The nanobody covers a mostly loop-built surface of a DUF5655 domain-containing protein from the Terrabacteria group. The patch runs from a cysteine-containing loop, across a short helix bearing glutamates, to a glycine-proline turn and the loops beside it. All structures and binding outcomes described here are computational predictions, and none has been measured.

Target sequence: MTWTCPHCARRFGRRNQSHECAPALTVEEYFSTGPAFERPIFEVVREHLESLGPVVVEPVQVGVFFKRSRMFAELRPRTRWVVLSFVVPGVVSSDRVTRRMAVSSNRTYHLTRLRSPSDVDEEVRSWLTEAYLSSPV

Starting nanobody: QWQLVESGGGLVQAGGSLRLSCTASGFAVSKARMGWYRQTAGNEREWVAFIFKLGRTIYADSVKGRFTISRDNAKNTVYLQMNSLKPEDTAVYYCATFQRFGGFSVSWGQGTPVTVSS

A model of the two together, with the target as the first chain:
């Protein structure tokens, strides 16, 4: 079940979910500012996720959310890399994961750094695939 | 160092109009995402209107049809034209700019108070 905010028209996983109540940006508006290296990384991530099935791509002021009923992956730019966050049921033990944060008994956020499109390799794609497939519709 | 300076606030009767100005220094408004927020006592700032670098404008539902955001790039100024004002529009109005290099941050002006009397 999803809820559409009557004020901003954004979709969320829970009725009346707390959020910054403002319309999402278009992809073009989001990338009209910020670091130039970000977009090529975003495009490779988006292309992979969209090849798996329906996904909501929601640019907001701080980054880009990828959602099914709820967010399962997020990209945020930093000075010299983009941080990819993704949610999977288990713990990913790769050295590329810079931070792990358990959010529930079977949901763990993982952070990794993407410096170029080539960093979205088979390993990162496998993490994105698991995050997508394990996320509720 | 860059700055945002708001002006144009004041006291106005319901149904009246005000035009707020936000003059930027240190950066070009034409190359930035600019916005207006407002804040009442005891509450978080809420967005009112945005103008994106590429020119699209968006408005909070409570002000659609009454408020217009615009910019004058030659004067490096963003405006908020407020028409058909209501008492619930009473707030301190803040101009904001946004940057995303090295992480997201918002920079604010000092605010300009607006009071709408019934």
């Amino acid at each position: 079940m999803t809820w559409t905010c009557p004020h901003c028209a954004r979709r969320f996983g829970r009725r009346n979910q707390s959020h910054e109540c403002a319309p999402a940006l278009t992809v073009e508006e989001y990338f009209s500012t910020g670091p130039a290296f970000e977009r090529p990384i975003f495009e490779v991530v988006r292309e992979h996720l969209e090849s798996l099935g329906p996904v909501v791509v929601e640019p907001v002021q701080v980054g880009v959310f990828f959602k099914r009923s709820r967010m399962f992956a997020e990209l945020r730019p930093r000075t010299r890399w983009v941080v990819l966050s993704f949610v999977v049921p288990g713990v990913v033990s790769s050295d590329r994961v810079t931070r792990r944060m358990a959010v529930s008994s079977n949901r763990t956020y993982h952070l990794t750094r993407l410096r170029s499109p080539s960093d979205v390799d088979e390993e990162v794609r496998s993490w994105l695939t698991e995050a997508y497939l394990s996320s509720p519709v | 160092q860059w700055q945002l300076v708001e002006s144009g606030g004041g006291l106005v009767q319901a149904g009246g109009s005000l035009r707020l100005s936000c003059t930027a220094s240190g950066f070009a408004v034409s190359k930035a995402r600019m916005g207006w927020y407002r804040q009442t006592a005891g509450n978080e700032r809420e967005w009112v209107a945005f103008i994106f670098k590429l020119g699209r404008t968006i408005y909070a539902d409570s002000v659609k049809g009454r408020f217009t955001i615009s910019r004058d790039n030659a004067k490096n100024t963003v405006y908020l034209q407020m028409n058909s004002l209501k008492p619930e529009d009473t707030a301190v109005y803040y101009c904001a700019t946004f940057q995303r290099f090295g992480g997201f941050s918002v920079s604010w002006g000092q605010g300009t108070p607006v009071t709408v009397s019934s």

Numbering is sequential along each chain and follows no antibody scheme. Each step modifies the running best, initially the starting nanobody, and is compared with it.

## Step 1: R56G

R56G removes a CDR2 side chain that lies against target Glu29 and forms a salt bridge with it. The variant is a poorer predicted binder and is set aside. It cannot be placed reliably on the target, but the lost charge pair and glycine's flexibility are plausible causes.

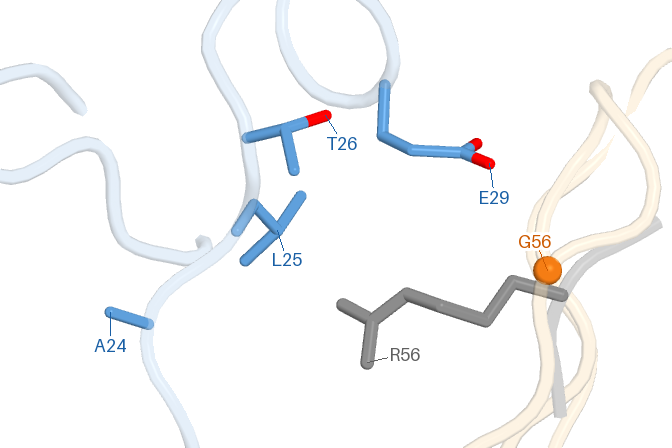
R56G near target Ala24, Leu25 and Glu29, with the old side chain gray, the new residue orange and the target blue. Dashes in these pictures mark polar contacts in a single prediction; a bond that most other predictions lack is treated as absent in the text.

## Step 2: L54I and F104Y

Binder Leu54 rests on target Glu28 and Ser32, while Phe104 in CDR3 covers target Gln61 and Val62. Together, L54I and F104Y are predicted to be damaging and are dropped. Both look conservative, and without a trustworthy model of the complex we cannot tell whether the shifted branch or the added hydroxyl is responsible.

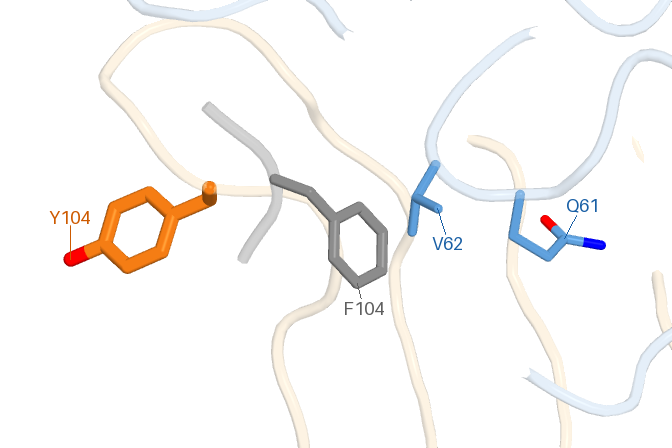
F104Y beside target Gln61 and Val62.

## Step 3: F50Y and F52Y

These substitutions add hydroxyls to two CDR2 rings: Phe50, which grazes target Ala22 and Gln61, and Phe52, which sits on target Leu25 and Glu29. The pair is predicted to be tolerated, with no real gain, so the running best stays. Tyr52 keeps the packing and Tyr50 hydrogen-bonds to target Glu20, perhaps only repaying the cost of displacing water.

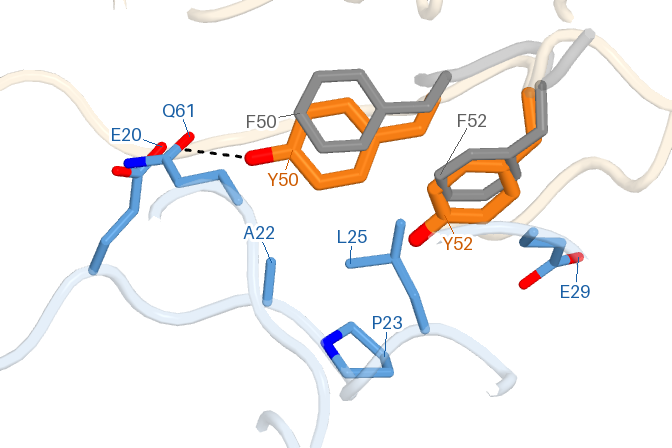
F50Y and F52Y with target Glu20, Ala22, Leu25, Glu29 and Gln61.

## Step 4: R56N, R100A, F101Q and F104H

Binder Arg100 hydrogen-bonds to the backbones and side chains of target Tyr30 and Thr33 and pairs with Glu38. Binder Phe101 covers target Gly34 and Pro35, while Arg56 and Phe104 make the contacts already described. Replacing all four is far inferior by the score, and none is kept. No dependable binding mode emerges, probably because salt bridges and aromatic packing are stripped away together.

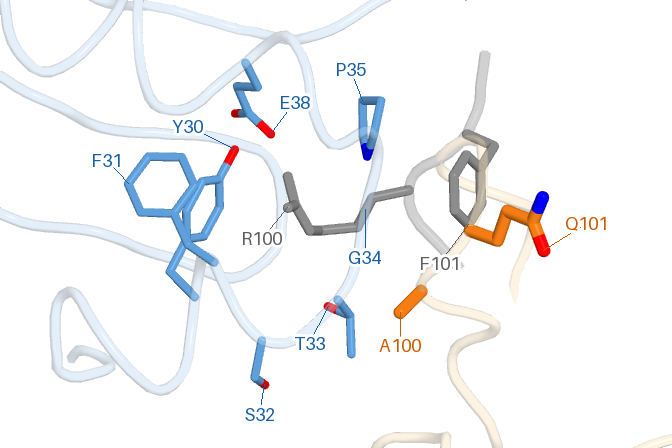
R100A and F101Q, overlaid on the earlier pose, near target Tyr30, Thr33, Pro35 and Glu38.

## Step 5: R33K, R100S, G102F and G103Y

Arg33 in CDR1 hydrogen-bonds to target Thr33, also a partner of binder Arg100, and the two CDR3 glycines skim target Pro77 to Thr79. With these four substitutions the design is inferior by the score and is discarded. Its placement is uncertain, so lost hydrogen bonds and a crowded loop both remain possible explanations.

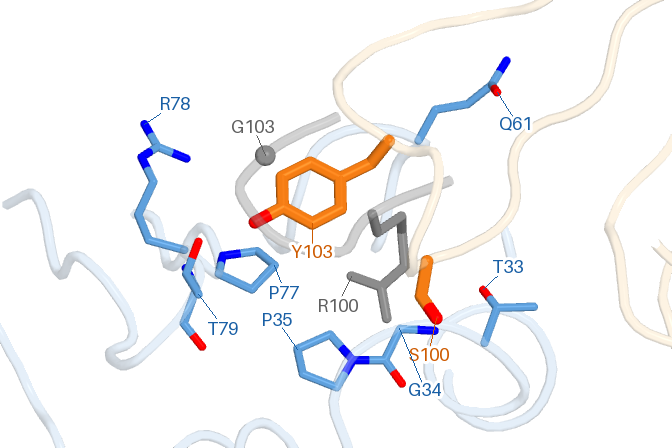
R100S and G103Y, overlaid on the earlier pose, near target Thr33, Pro77, Arg78 and Thr79.

## Step 6: R100Y

R100Y alone puts an aromatic ring in place of the arginine that engages target Tyr30, Thr33, Gly34 and Glu38. The result is a far better predicted binder and becomes the running best.

Tyr100 lies against target Gly34, Pro35 and Pro77 and hydrogen-bonds to the Arg78 backbone. Binder Arg33 gains hydrogen bonds to target Gln61 and the Tyr30 backbone, although binder Phe101 loses its packing on the turn. Prolines make good surfaces for aromatic rings, and that fit, along with the better engaged Arg33, probably outweighs the lost salt bridge.

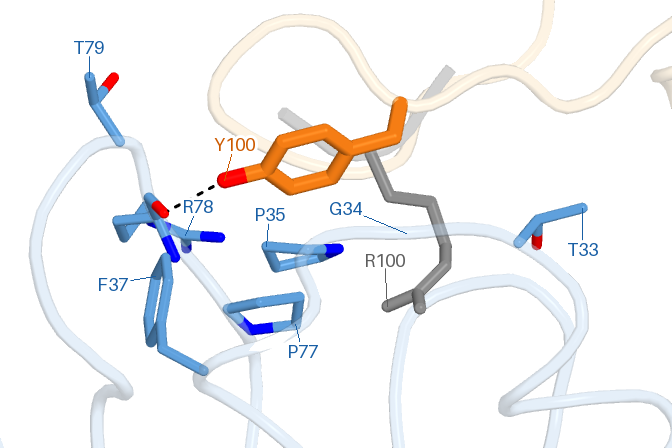
R100Y among target Gly34, Pro35, Pro77 and Arg78.

## Step 7: G103Q and V106R

In CDR3, Gly103 only brushes target Pro77, and Val106 has no consistent partner. The two substitutions are predicted to be advantageous and are carried forward with Tyr100. Gln103 stays peripheral, whereas Arg106 lies along target Glu20 and hydrogen-bonds to the Cys21 backbone. Framework Tyr37 and Trp47 also gain bonds to the backbones of target Cys21 and His7, respectively. A long, positive side chain reaching an acidic edge seems the likelier contributor, though it is not tested alone.

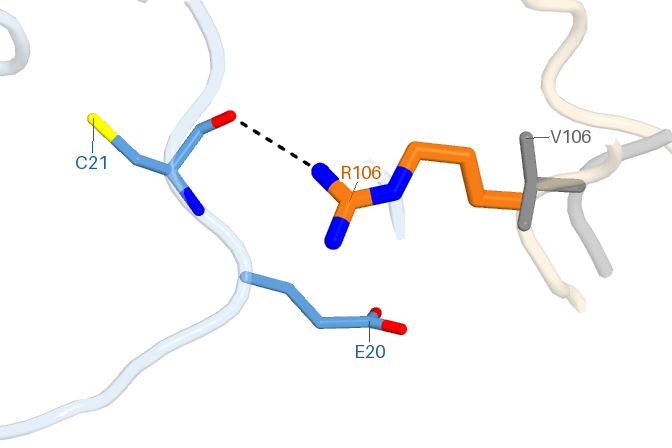
V106R beside target Glu20 and Cys21.

## Step 8: R33Q and Y100R

Binder Arg33 now touches target Leu25 and bonds to Tyr30, Thr33 and Gln61, while binder Tyr100 covers the prolines. Combining R33Q with Y100R is predicted to be severely damaging, and the running best stands. Arg100 recovers its original network, but the shorter Gln33 meets only target Thr33 and the Glu29 backbone, and binder Gly102 loses a backbone bond to target Thr79. The recovered contacts apparently fail to compensate in this setting.

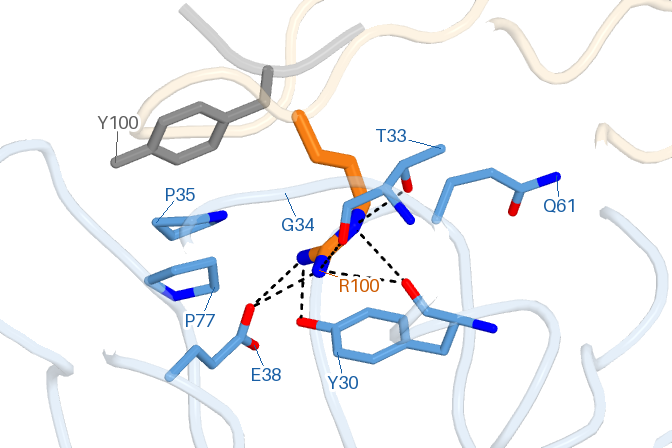
Y100R with target Tyr30, Thr33, Pro35 and Glu38.

## Step 9: R33T and R106H

This step replaces two binder arginines, Arg33 with its hydrogen-bond network and Arg106 with its hold on target Glu20 and Cys21. The variant is far inferior by the score and is not kept. Thr33 and His106 hardly reach the target, and the nanobody shifts, bringing framework Tyr37 and Glu44 to target His7. The shorter side chains may be unable to support the previous orientation.

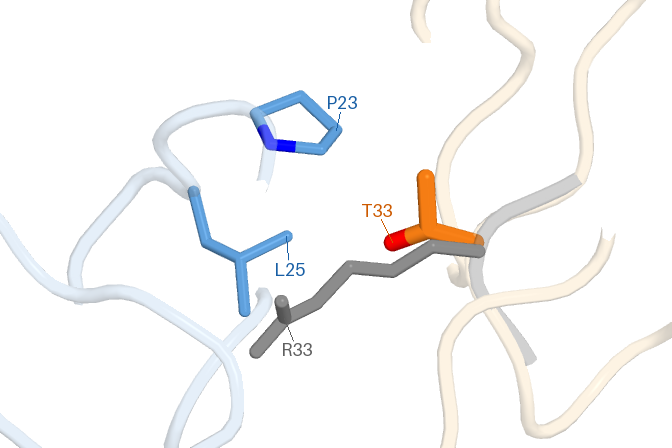
R33T near target Pro23 and Leu25, with the old binder overlaid on the new pose.

## Step 10: K31L, F50L, F52P and R56K

Binder Lys31 only grazes target Thr33. In CDR2, Phe50 covers target Ala22 and Pro23, Phe52 covers Leu25 and Glu29, and Arg56 engages Glu29 and the Ala24 backbone. Substituting all four gives a much poorer predicted binder, which is dropped. There is no reliable complex to inspect, but two rings are gone and proline may distort CDR2.

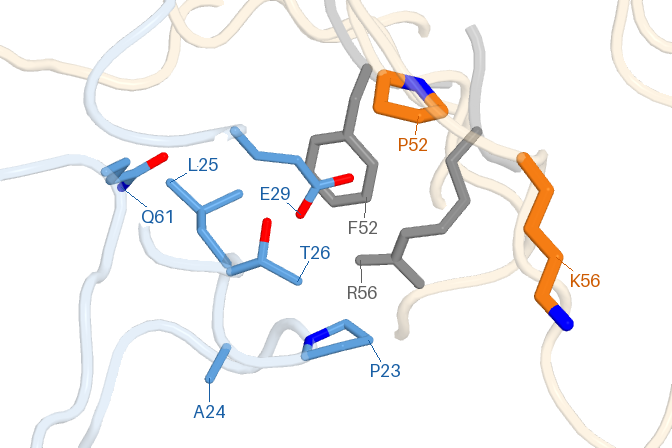
F52P and R56K near target Ala24, Leu25 and Glu29.

## Step 11: Y100R

Y100R by itself exchanges the ring on target Gly34, Pro35 and Pro77 for the original arginine. The reversal is predicted to be strongly damaging, so Tyr100 stays. Although the variant's placement is unresolved, this comparison isolates position 100: with the rest of this design fixed, including Arg33, the prediction clearly prefers tyrosine.

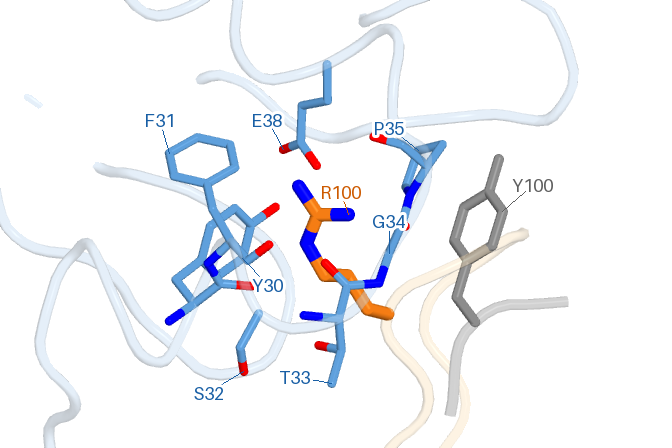
Y100R, overlaid on the earlier pose, near target Tyr30, Thr33 and Glu38.

## Step 12: Y100R, Q103G, S105E and R106I

Of these CDR3 residues, Tyr100 covers the target prolines and Arg106 holds target Glu20 and Cys21, while Gln103 and Ser105 make little or no contact. By the score the combination is far inferior, and it is set aside. No convincing pose is found. Losing both contacting side chains could explain that, and Glu105 adds negative charge to a binder facing an acidic surface.

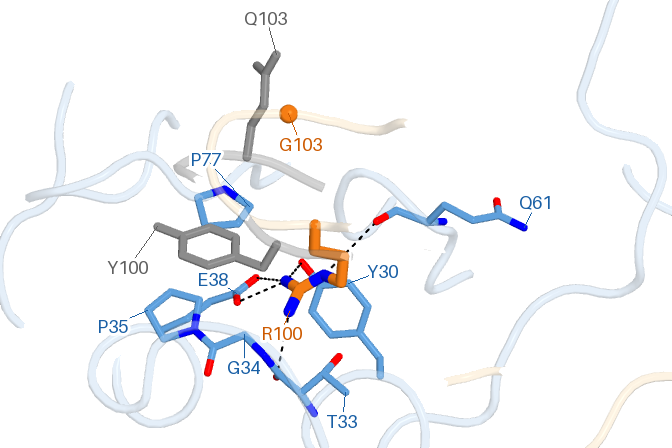
Y100R and Q103G with target Tyr30, Pro35, Glu38 and Pro77.

## Step 13: R33I and Y100R

R33I removes the group that bonds to target Tyr30, Thr33 and Gln61, and Y100R removes the ring from Pro35 and Pro77. This is a far poorer predicted binder, leaving the running best unchanged. Ile33 settles on target Pro23 and Leu25, Arg100 merely skims Val62 and Pro77, and the framework shifts toward target His7 as in step 9. Neither position now holds the end of the target helix, which may account for the result.

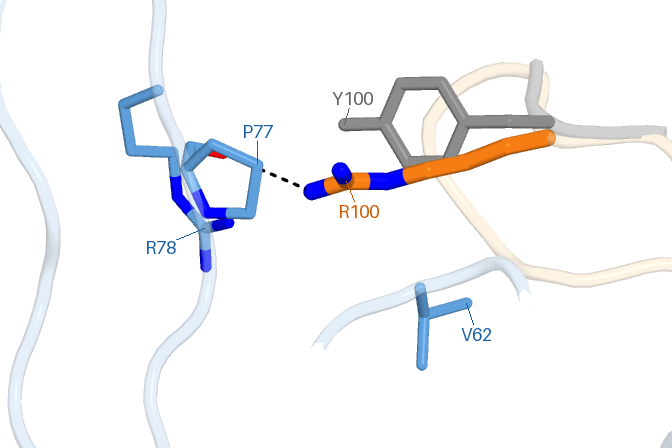
Y100R near target Val62, Pro77 and Arg78, with the old binder overlaid on the new pose.

## Step 14: R33Q, I58A, Y100R and Q103G

The Arg33 network and the Tyr100 ring are replaced as in step 8, together with binder Ile58, which rests on target Pro23, and Gln103, which brushes target Pro77 and Arg78. The variant is superior by the score, and all four substitutions enter the running best.

Arg100 bonds to target Tyr30 and Thr33, pairs with Glu38 and also reaches Pro77. Binder Phe101 returns to target Gly34 and Pro35, and Phe104 to Gln61. Gln33 makes only glancing contact, and Ala58 still touches Pro23. The difference from step 8 must come from I58A, Q103G or both, yet their own contacts hardly change and do not explain it. Glycine may let CDR3 relax, or alanine may allow a closer seat.

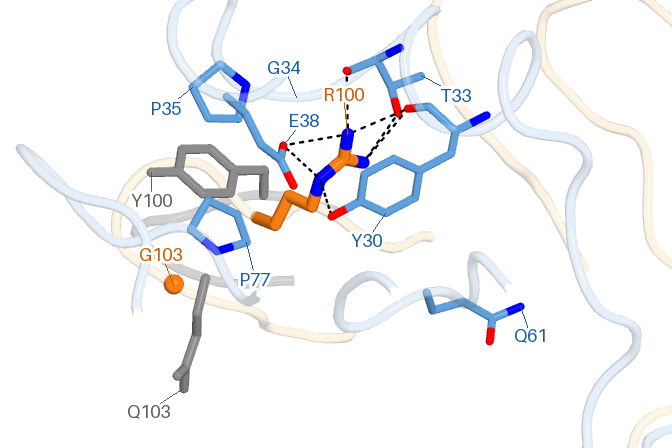
Y100R and Q103G among target Tyr30, Thr33, Glu38 and Pro77.

## Step 15: F52Y, L54F, G103A and F104L

Binder Phe52 and Leu54 together cover target Leu25, Glu28, Glu29 and Ser32. In CDR3, Gly103 skims target Pro77 and Arg78, and Phe104 lies on Gln61 and Val62. These substitutions are predicted to be highly damaging and are discarded. The complex cannot be modelled with confidence. Since F52Y is tolerated in step 3, albeit in another background, suspicion falls more on the other three.

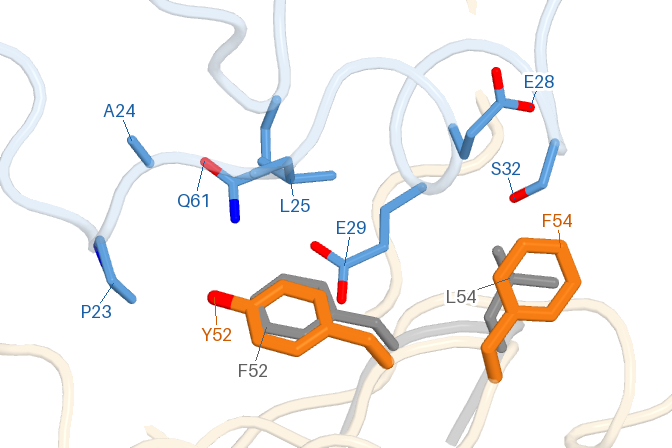
F52Y and L54F near target Leu25, Glu28, Glu29 and Ser32.

## Step 16: Q33I and R106V

Binder Gln33 lightly touches target Leu25 and Gln61, and Arg106 now forms a salt bridge with target Glu20. Making both hydrophobic yields a much poorer predicted binder, and neither substitution is kept. Ile33 meets target Thr33, Val106 finds no lasting partner, and binder Lys53 and Leu54 lose some packing around the helix. The missing salt bridge is a likely cause, though Ile33 may contribute.

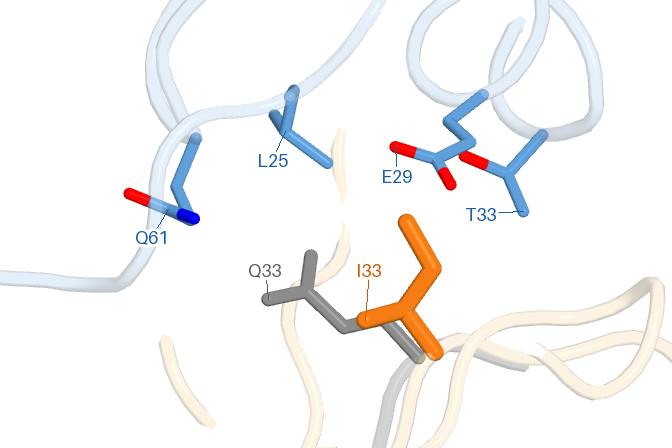
Q33I with target Leu25, Glu29, Thr33 and Gln61.

## Step 17: F101V and G103N

Binder Phe101 covers target Gly34 and Pro35, while Gly103 sits at the fringe near target Pro77 and Arg78. The doubly substituted design is inferior by the score and is dropped. Val101 touches target Pro35 and Thr79, and Asn103 makes no stable contact. Binder Gln33 gains contacts, but Arg100 slips off target Gly34 and Phe104 off Gln61, suggesting that CDR3 fits less well without the ring, the glycine or both.

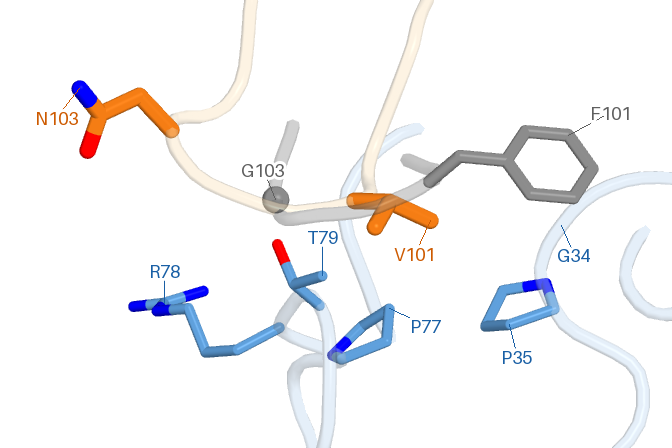
F101V and G103N near target Gly34, Pro35, Pro77 and Thr79.

## The overall best

The design from step 14 is the overall best. It differs from the start by R33Q, I58A and V106R and is a far better predicted binder, with a moderately confident modelled interface.

Final nanobody: QWQLVESGGGLVQAGGSLRLSCTASGFAVSKAQMGWYRQTAGNEREWVAFIFKLGRTAYADSVKGRFTISRDNAKNTVYLQMNSLKPEDTAVYYCATFQRFGGFSRSWGQGTPVTVSS

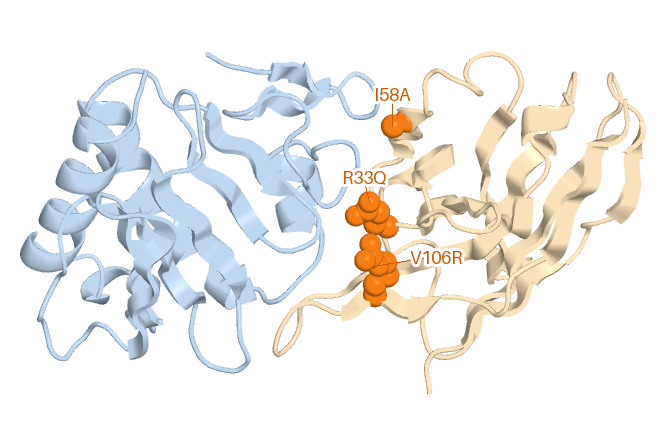
The final complex, with the target pale blue, the binder pale orange and the side chains that differ from the start as orange spheres.

## What this target wants

The predictions favor binder arginines facing the target's glutamates: Arg56 at Glu29, Arg100 at Glu38 and Arg106 at Glu20. Between them they favor broad nonpolar side chains. Binder Trp47 and Phe50 cover target Ala22 and Pro23, Phe52 and Leu54 lie along the helix, Phe101 covers the Gly34-Pro35 turn, and Phe98 and Phe104 meet Gln61. Tyrosines are tolerated at binder positions 50 and 52.

Binder positions 33 and 100 are best chosen together and in context. Arg33 is favored with Tyr100, whereas Gln33 with Arg100 comes out ahead only in the design that also has Ala58 and Gly103. The predictions disfavor glycine at 56, as well as variants that give up Arg106, put threonine or isoleucine at 33, or replace Phe101 or Phe104, although all but the first of these warnings rest on substitutions made in combination.